Biochemist: The target is a bacterial nuclear transport factor 2 family protein: MASLKEAIEDLFNNRLLTAEEAVDRHFAPTFRQRVNGSWIDRASFLAAIVSLRASVDRVEVTVLDELSEGSRYAERHLIDLSKRDGKQLRQEVYVFAQRADDGRFGQIEETTLALGA

The starting nanobody is: QVQLQESGGGLVQPGSSLRLSCAASGFTFSDYEMHWVRQAPGKGPEWVSIIRTDSSKANYATSVKGRFSISRDNPSKTLYLQMNSLRPEDSAVYYCARDNPDAVNTDLKELFKYRGQGTQVTVSS

A model of the two together, with the target as the first chain:
């Protein structure tokens, strides 16, 4: 089963995958995500990833904490985003996730804290 | 200044079609992927559709796939949404949105902060 860090790296750094292929690899057909209090479904998540890939050149994920228990998964990480226009952006991210039966993510809830670059 | 103006909404019966338009100015339209987002009273924004800068690919929310079609005309700086087989649950204010180049995650409130004032679509029997 891939970690959230590994999934994020496929979403943004793996130029051999389309956004659709990266999402299909790591996220179940019923996937939904809650980000800062708002839910989005899989199709909205894919659209957001397509949009973000257009402006993000590369990411670097530094895992600070990671826990697994059965189908439950949690990760706290820093993510550094290099934008195509040269900007550098950083967030601290707190995640609770539920895996689907096939090991892909079925649900993610996350909160983000913007940090200075 | 980014300016987006939606039009084409109205009150229609279930099964009807509408075509929404969005006029863009104040930025280089052809450089940005464009979205349609809708918001019903008392709900958060719901993403509807995205189209690439060159129209090479479009994606749709599951709830509208097969019924709605997004298109763009870069020379006229206009985005369109053809809505067919409208249902009461499609009733919402529809916003045209430009990508936010400073977005860092999938939080739709930040991703779609560049949007117009919206056009009301009401589908009722």
């Amino acid at each position: 089963m891939a970690s959230l860090k590994e999934a994020i790296e496929d979403l943004f750094n793996n130029r051999l995958l389309t956004a659709e292929e990266a999402v299909d690899r790591h996220f179940a057909p019923t996937f939904r995500q809650r980000v800062n209090g708002s839910w989005i479904d899989r199709a909205s998540f894919l659209a957001a990833i397509v949009s973000l890939r257009a402006s993000v050149d590369r990411v670097e994920v530094t895992v600070l904490d990671e826990l697994s228990e059965g189908s439950r998964y949690a990760e706290r990480h820093l993510i550094d985003l290099s934008k195509r226009d040269g900007k550098q952006l950083r967030q601290e991210v707190y995640v609770f996730a539920q895996r689907a039966d096939d090991g892909r993510f079925g649900q993610i809830e996350e909160t983000t804290l913007a940090l200075g670059a | 200044q980014v300016q987006l103006q939606e039009s084409g909404g109205g009150l229609v019966q279930p099964g009807s079609s509408l075509r929404l338009s969005c006029a863009a100015s104040g930025f280089t339209f052809s450089d940005y992927e464009m979205h349609w987002v809708r918001q019903a009273p008392g709900k958060g924004p719901e993403w509807v559709s995205i189209i690439r800068t060159d129209s090479s690919k479009a994606n749709y929310a599951t709830s509208v796939k097969g019924r709605f079609s997004i298109s763009r005309d870069n020379p006229s700086k206009t985005l369109y949404l053809q809505m067919n087989s409208l249902r009461p649950e499609d009733s919402a204010v529809y916003y045209c949105a430009r990508d936010n180049p400073d977005a860092v995650n999938t939080d739709l409130k930040e991703l779609f902060k560049y949007r117009g004032q919206g056009t009301q679509v009401t589908v009722s029997s």

Structural biologist: All structures and binding changes here are computed predictions, not experimental observations.

Biochemist: In the first trial, how does changing the binder's Leu111 to Gln affect binding?

Structural biologist: It erodes predicted binding. In CDR3, Leu111 rests against the target's Ala48 and Leu52. Glutamine keeps the alanine contact and hydrogen-bonds to target Ser51, but that apparently cannot repay the lost hydrophobic contact with Leu52.

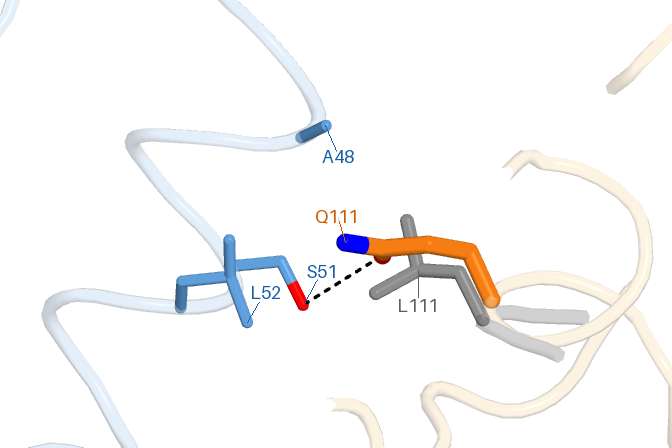
Leu111 to Gln, with the old side chain gray, the new one orange, and target Ala48, Ser51 and Leu52 blue. Only one of the repeated predictions is pictured each time, with dashes for its possible hydrogen bonds; some don't hold up in repeat predictions, and the text doesn't count them.

Biochemist: What does Thr106 to Ala do to the bound state?

Structural biologist: The modelled complex is greatly destabilised. This CDR3 threonine hydrogen-bonds to target Gln33 and fits against Phe45 and Ala48. Alanine has no hydroxyl and scarcely reaches them. Contacts with target Val50 and Glu20 disappear too.

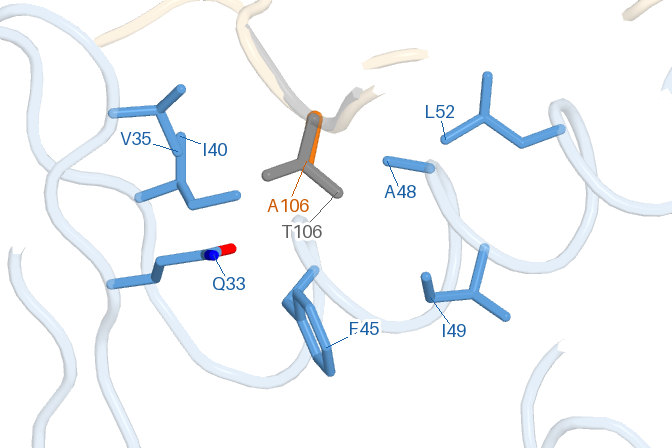
Thr106 to Ala, near target Gln33, Phe45 and Ala48.

Biochemist: Should I worry that Arg52 to Val might wreck binding?

Structural biologist: No, predicted binding is about the same. This CDR2 position lets go of target Val50, while other contacts are gained and lost. Arginine seems dispensable, but without an improvement it stays.

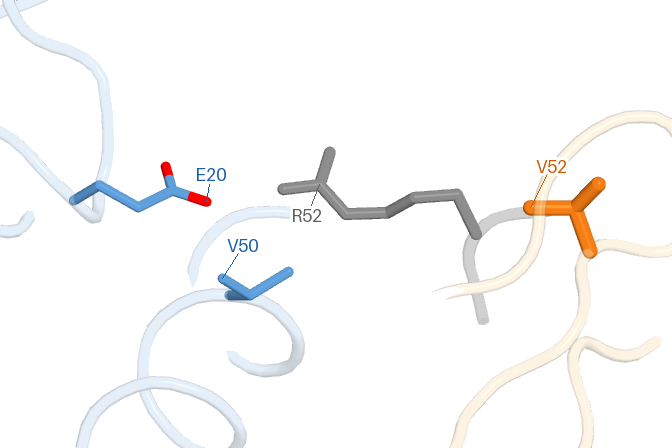
Arg52 to Val, near target Glu20 and Val50.

Biochemist: Does the Val104 to Thr variant have less affinity than the working design?

Structural biologist: No, it is predicted to have more, and becomes the working design. Shaped much like valine, threonine preserves this CDR3 position's packing against target Leu81, Leu89 and Gln91, and adds a hydrogen bond to Gln91, a likely source of the gain. Binder Asn105 also settles against target Thr112.

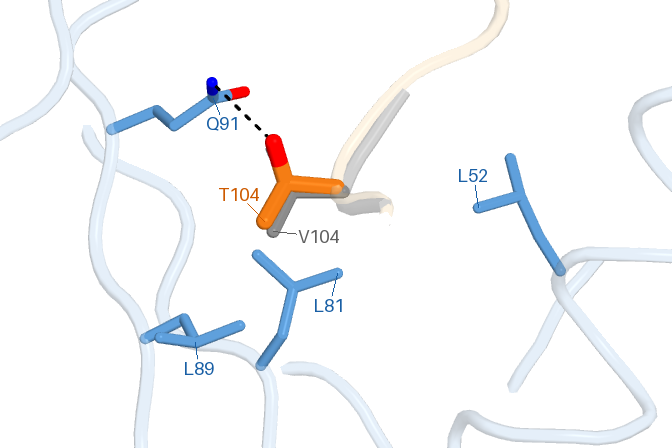
Val104 to Thr, near target Leu81, Leu89 and Gln91.

Biochemist: Briefly, how does His35 to Phe change binding?

Structural biologist: It sharply erodes predicted binding. In CDR1, histidine only grazes target Ala47 and Ser51. Phenylalanine presses against that serine, while binder Asp99 loses its packing there and binder Asn105 its packing on target Thr112. The larger, nonpolar ring may crowd a polar spot.

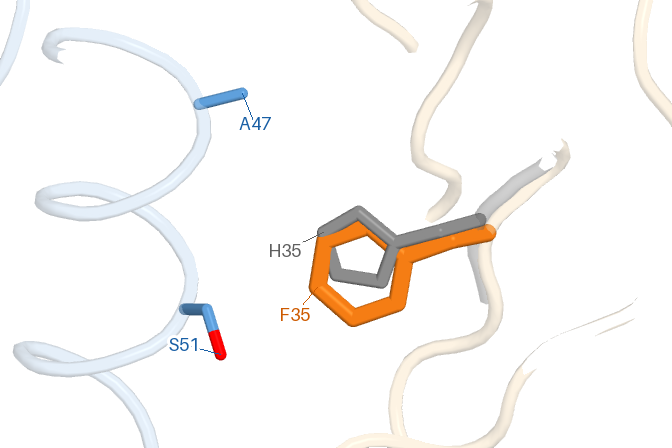
His35 to Phe, near target Ala47 and Ser51.

Biochemist: How would you characterise the impact of Glu33 to Tyr?

Structural biologist: The modelled bound state is stabilised, so the edit is kept. The CDR1 glutamate hardly engages the target, whereas tyrosine lies against its Val50 and Ala54, a nonpolar helical patch that probably suits a ring better than a charge. The backbone of binder Pro101 gains a hydrogen bond to target Ser55, though binder Thr104 and Asn105 lose some packing.

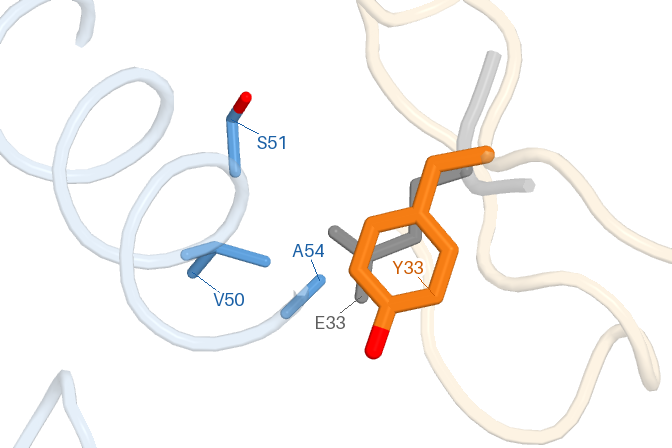
Glu33 to Tyr, near target Val50, Ser51 and Ala54.

Biochemist: Is Asp107 to Ser cause for concern?

Structural biologist: No, it is expected to leave binding alone, and Asp107 stays. Either side chain at this CDR3 position touches target Val35. Binder Asn105 gains contact with that valine, perhaps offsetting lost hydrogen bonds to target Thr112 and Ser38.

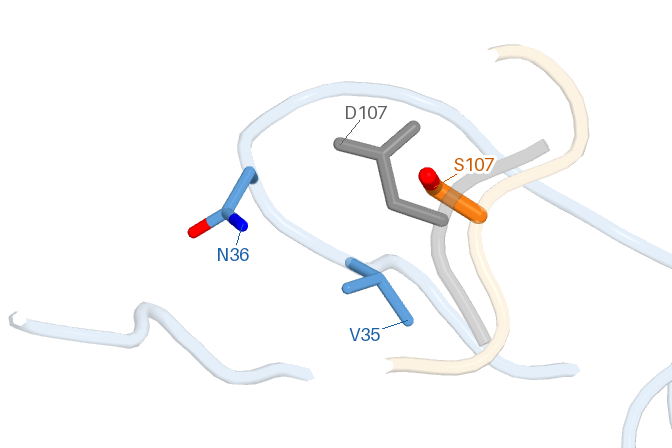
Asp107 to Ser, near target Val35 and Asn36.

Biochemist: Does Thr106 to Leu leave less affinity than the working design has?

Structural biologist: Yes, predicted affinity falls. Leucine still meets target Phe45 and Ala48 and reaches Leu52, but cannot hydrogen-bond to Gln33. Nearby bonds to target Thr112 and Ser38 also go. Taken with the alanine trial, this suggests the site wants both packing and a hydroxyl.

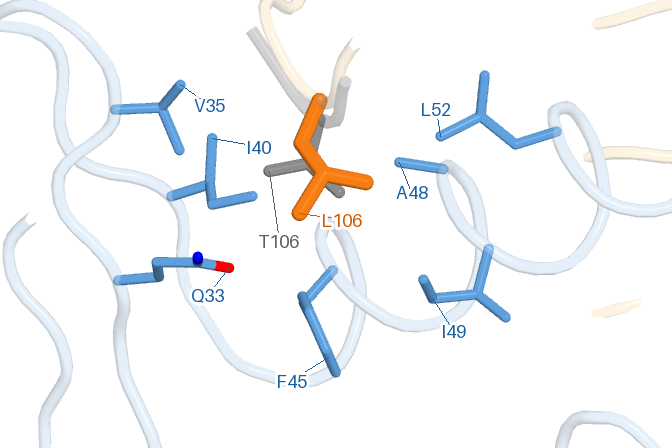
Thr106 to Leu, near target Gln33, Phe45, Ala48 and Leu52.

Biochemist: How does Tyr33 to Phe change binding?

Structural biologist: It leaves predicted binding much as it is, so tyrosine remains. Both rings cover target Val50 and Ala54, which suggests that the ring matters here and the hydroxyl adds little.

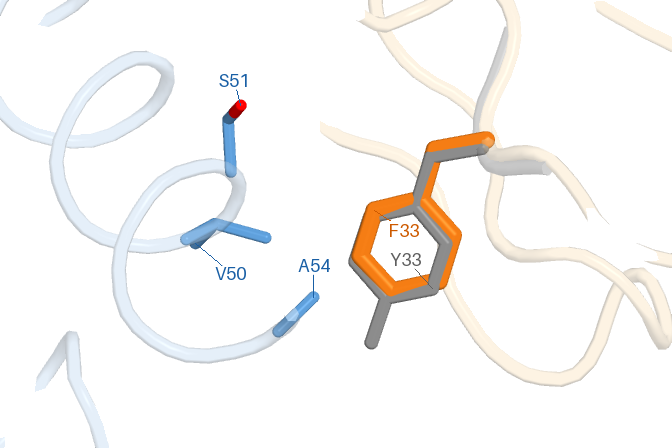
Tyr33 to Phe, near target Val50 and Ala54.

Biochemist: What happens to the bound state with Ala58 to Thr, Asn105 to Thr and Phe112 to Leu together?

Structural biologist: It is predicted to be stabilised, and all three enter the working design. In CDR3, position 105 trades a hydrogen bond to target Thr112 for packing against it, and binder Leu111 regains contact with target Leu52. Binder positions 58, in CDR2, and 112, in CDR3, make no lasting target contact before or after. The trial cannot tell us which edit helps.

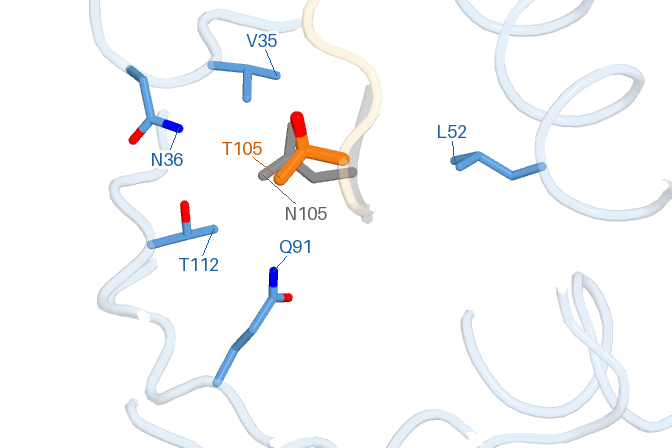
Asn105 to Thr, near target Val35, Gln91 and Thr112.

Biochemist: I'm worried Tyr33 to Arg might spoil binding. Should I be?

Structural biologist: Yes, binding is predicted to worsen greatly. Arginine keeps target Ala54 but loses Val50, and the salt bridge to target Glu20 and hydrogen bond to Ser55 vanish. A flexible, charged chain seems a poor substitute for a ring on this patch.

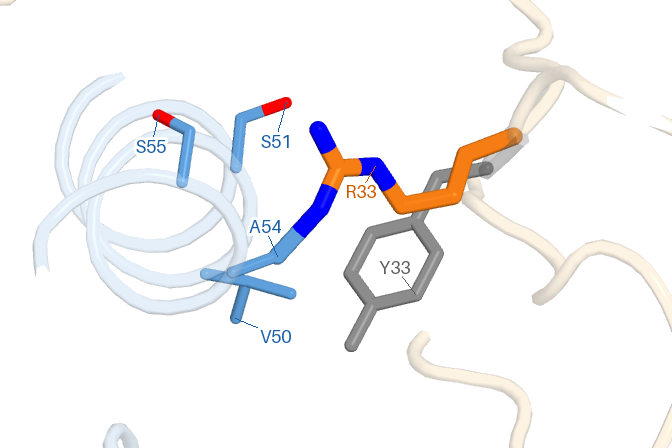
Tyr33 to Arg, near target Val50, Ala54 and Ser55.

Biochemist: Does the Asp102 to Trp variant retain less affinity?

Structural biologist: Yes, far less is predicted. This CDR3 aspartate forms a salt bridge with target Lys87. Tryptophan removes the charge and adds bulk, and either could hurt, but the variant cannot be placed reliably, so its contacts are unknown.

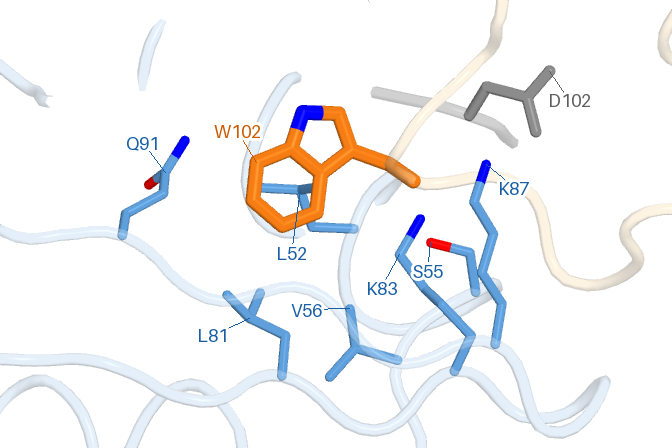
Asp102 to Trp, with target Lys83 and Lys87.

Biochemist: Tell me how Thr105 to Ala changes binding.

Structural biologist: It severely erodes predicted binding. Alanine gives up the packing against target Thr112 and merely brushes Val35 and Leu52, so it is probably too small. That supports keeping threonine, without proving that it drove the earlier combined gain.

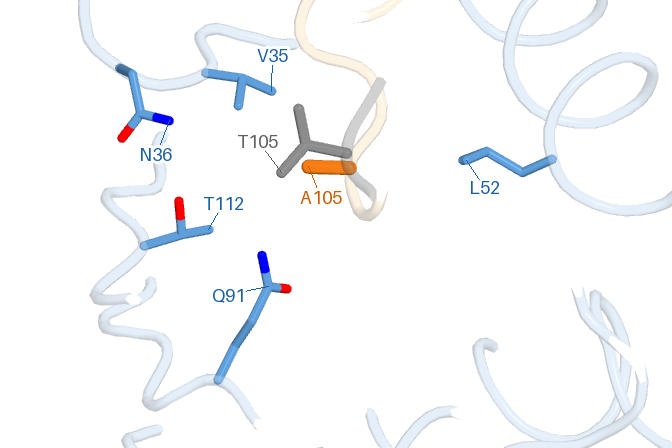
Thr105 to Ala, near target Val35, Leu52 and Thr112.

Biochemist: How does Ile50 to Leu affect the bound state?

Structural biologist: Its computed stability is essentially unaltered, and isoleucine stays. Both give CDR2 a hydrophobic contact with target Val50. Leucine also reaches target Ala47, and binder His35 gains a hydrogen bond to target Ser51, without evident benefit.

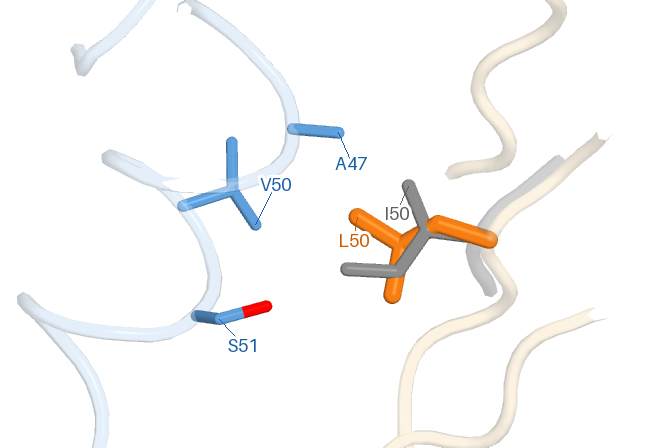
Ile50 to Leu, near target Ala47, Val50 and Ser51.

Biochemist: Should I worry about combining Tyr33 to Phe, Arg52 to Glu and Thr105 to Phe?

Structural biologist: Yes, predicted binding is far worse, and the binder shifts. Its residue 33 moves from target Val50 and Ala54 to Ser55, its residue 105 moves from target Thr112 to Ala48, and its residue 52 remains peripheral. The salt bridge to target Glu20 also breaks. Phe33 alone is tolerated, so suspicion falls on the other edits or the combination.

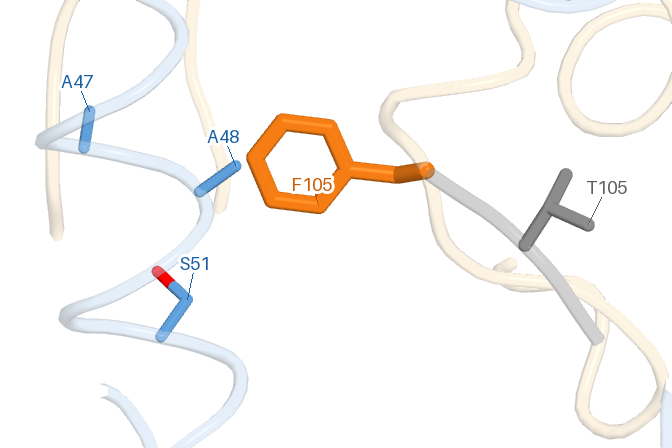
Thr105 to Phe, with the old binder laid onto the new pose, near target Ala47, Ala48 and Ser51.

Biochemist: Does Lys57 to Asn cost affinity?

Structural biologist: No, predicted affinity is about the same, and lysine is retained. The edit removes CDR2's packing and salt bridge with target Glu20, so that pairing apparently contributes little.

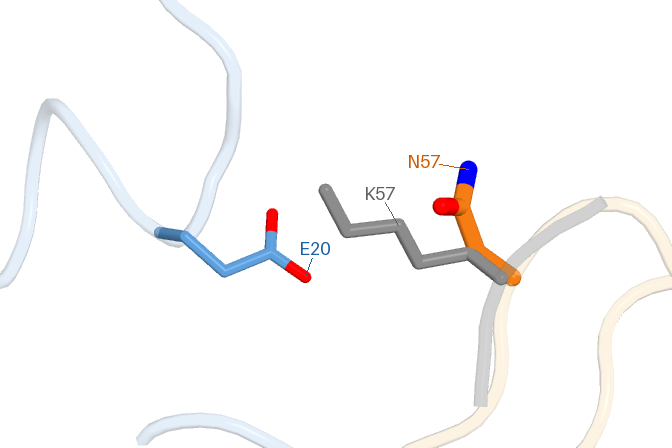
Lys57 to Asn, near target Glu20.

Biochemist: What does Ile50 to Glu do to binding?

Structural biologist: It greatly weakens predicted binding. Isoleucine sits against target Val50, while the variant yields no trustworthy arrangement to inspect. Since leucine is tolerated, the likely problem is putting a charge into a hydrophobic contact.

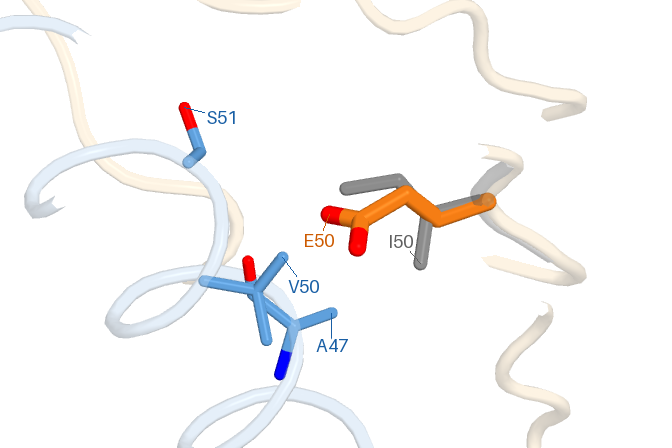
Ile50 to Glu, laid onto the earlier design's pose, near target Ala47, Val50 and Ser51.

Biochemist: What is the combined impact of Asn59 to Asp, Pro101 to Ala and Thr106 to Ser?

Structural biologist: The modelled bound state is strongly destabilised. Beforehand, Asn59 in CDR2 only skims the target, the Pro101 backbone in CDR3 hydrogen-bonds to target Ser55 and Lys83, and Thr106 engages target Gln33, Phe45 and Ala48. Losing proline's rigidity or threonine's methyl might matter, but the variant's placement is uncertain and no edit can be singled out.

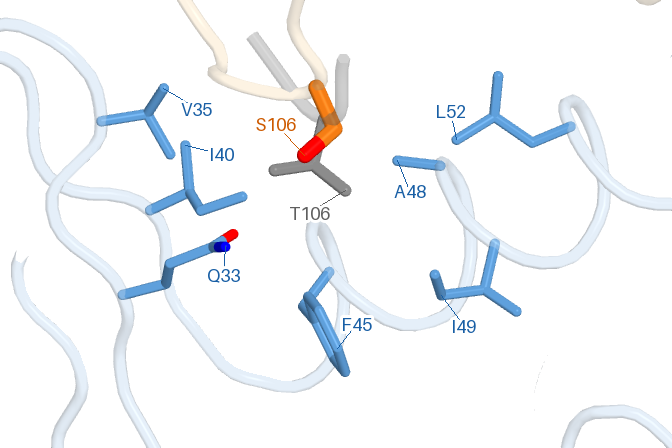
Thr106 to Ser, with target Gln33, Phe45 and Ala48.

Biochemist: Which design is best overall?

Structural biologist: The one carrying Glu33 to Tyr, Ala58 to Thr, Val104 to Thr, Asn105 to Thr and Phe112 to Leu. It is predicted to bind far better than the start, with a confidently modelled interface: QVQLQESGGGLVQPGSSLRLSCAASGFTFSDYYMHWVRQAPGKGPEWVSIIRTDSSKTNYATSVKGRFSISRDNPSKTLYLQMNSLRPEDSAVYYCARDNPDATTTDLKELLKYRGQGTQVTVSS

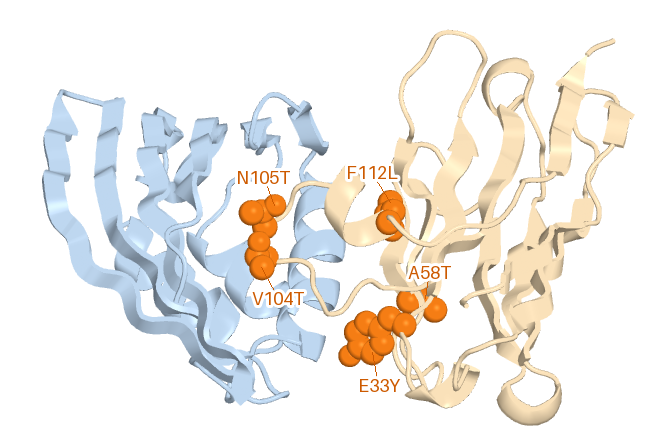
The final complex, with the target pale blue, the binder pale orange and side chains that differ from the start as orange spheres.

Biochemist: So what does this target want from a binder?

Structural biologist: The predictions favor a CDR3 that combines compact packing with polar partners: Thr104 bonding to target Gln91, Thr105 against target Thr112, and Thr106 bonding to target Gln33 beside Phe45 and Ala48. They also favor acidic Asp102 opposite target Lys87, and hydrophobic Leu111 on target Ala48 and Leu52. Around target Val50, they prefer an aromatic ring at binder position 33 and isoleucine or leucine at 50.

Binder positions 52, 57 and 107 each tolerate the single edit tried. The changes to avoid, as modelled, are charge at 33 or 50, phenylalanine at 35, tryptophan at 102, glutamine at 111, alanine at 105, and losing the hydroxyl at 106.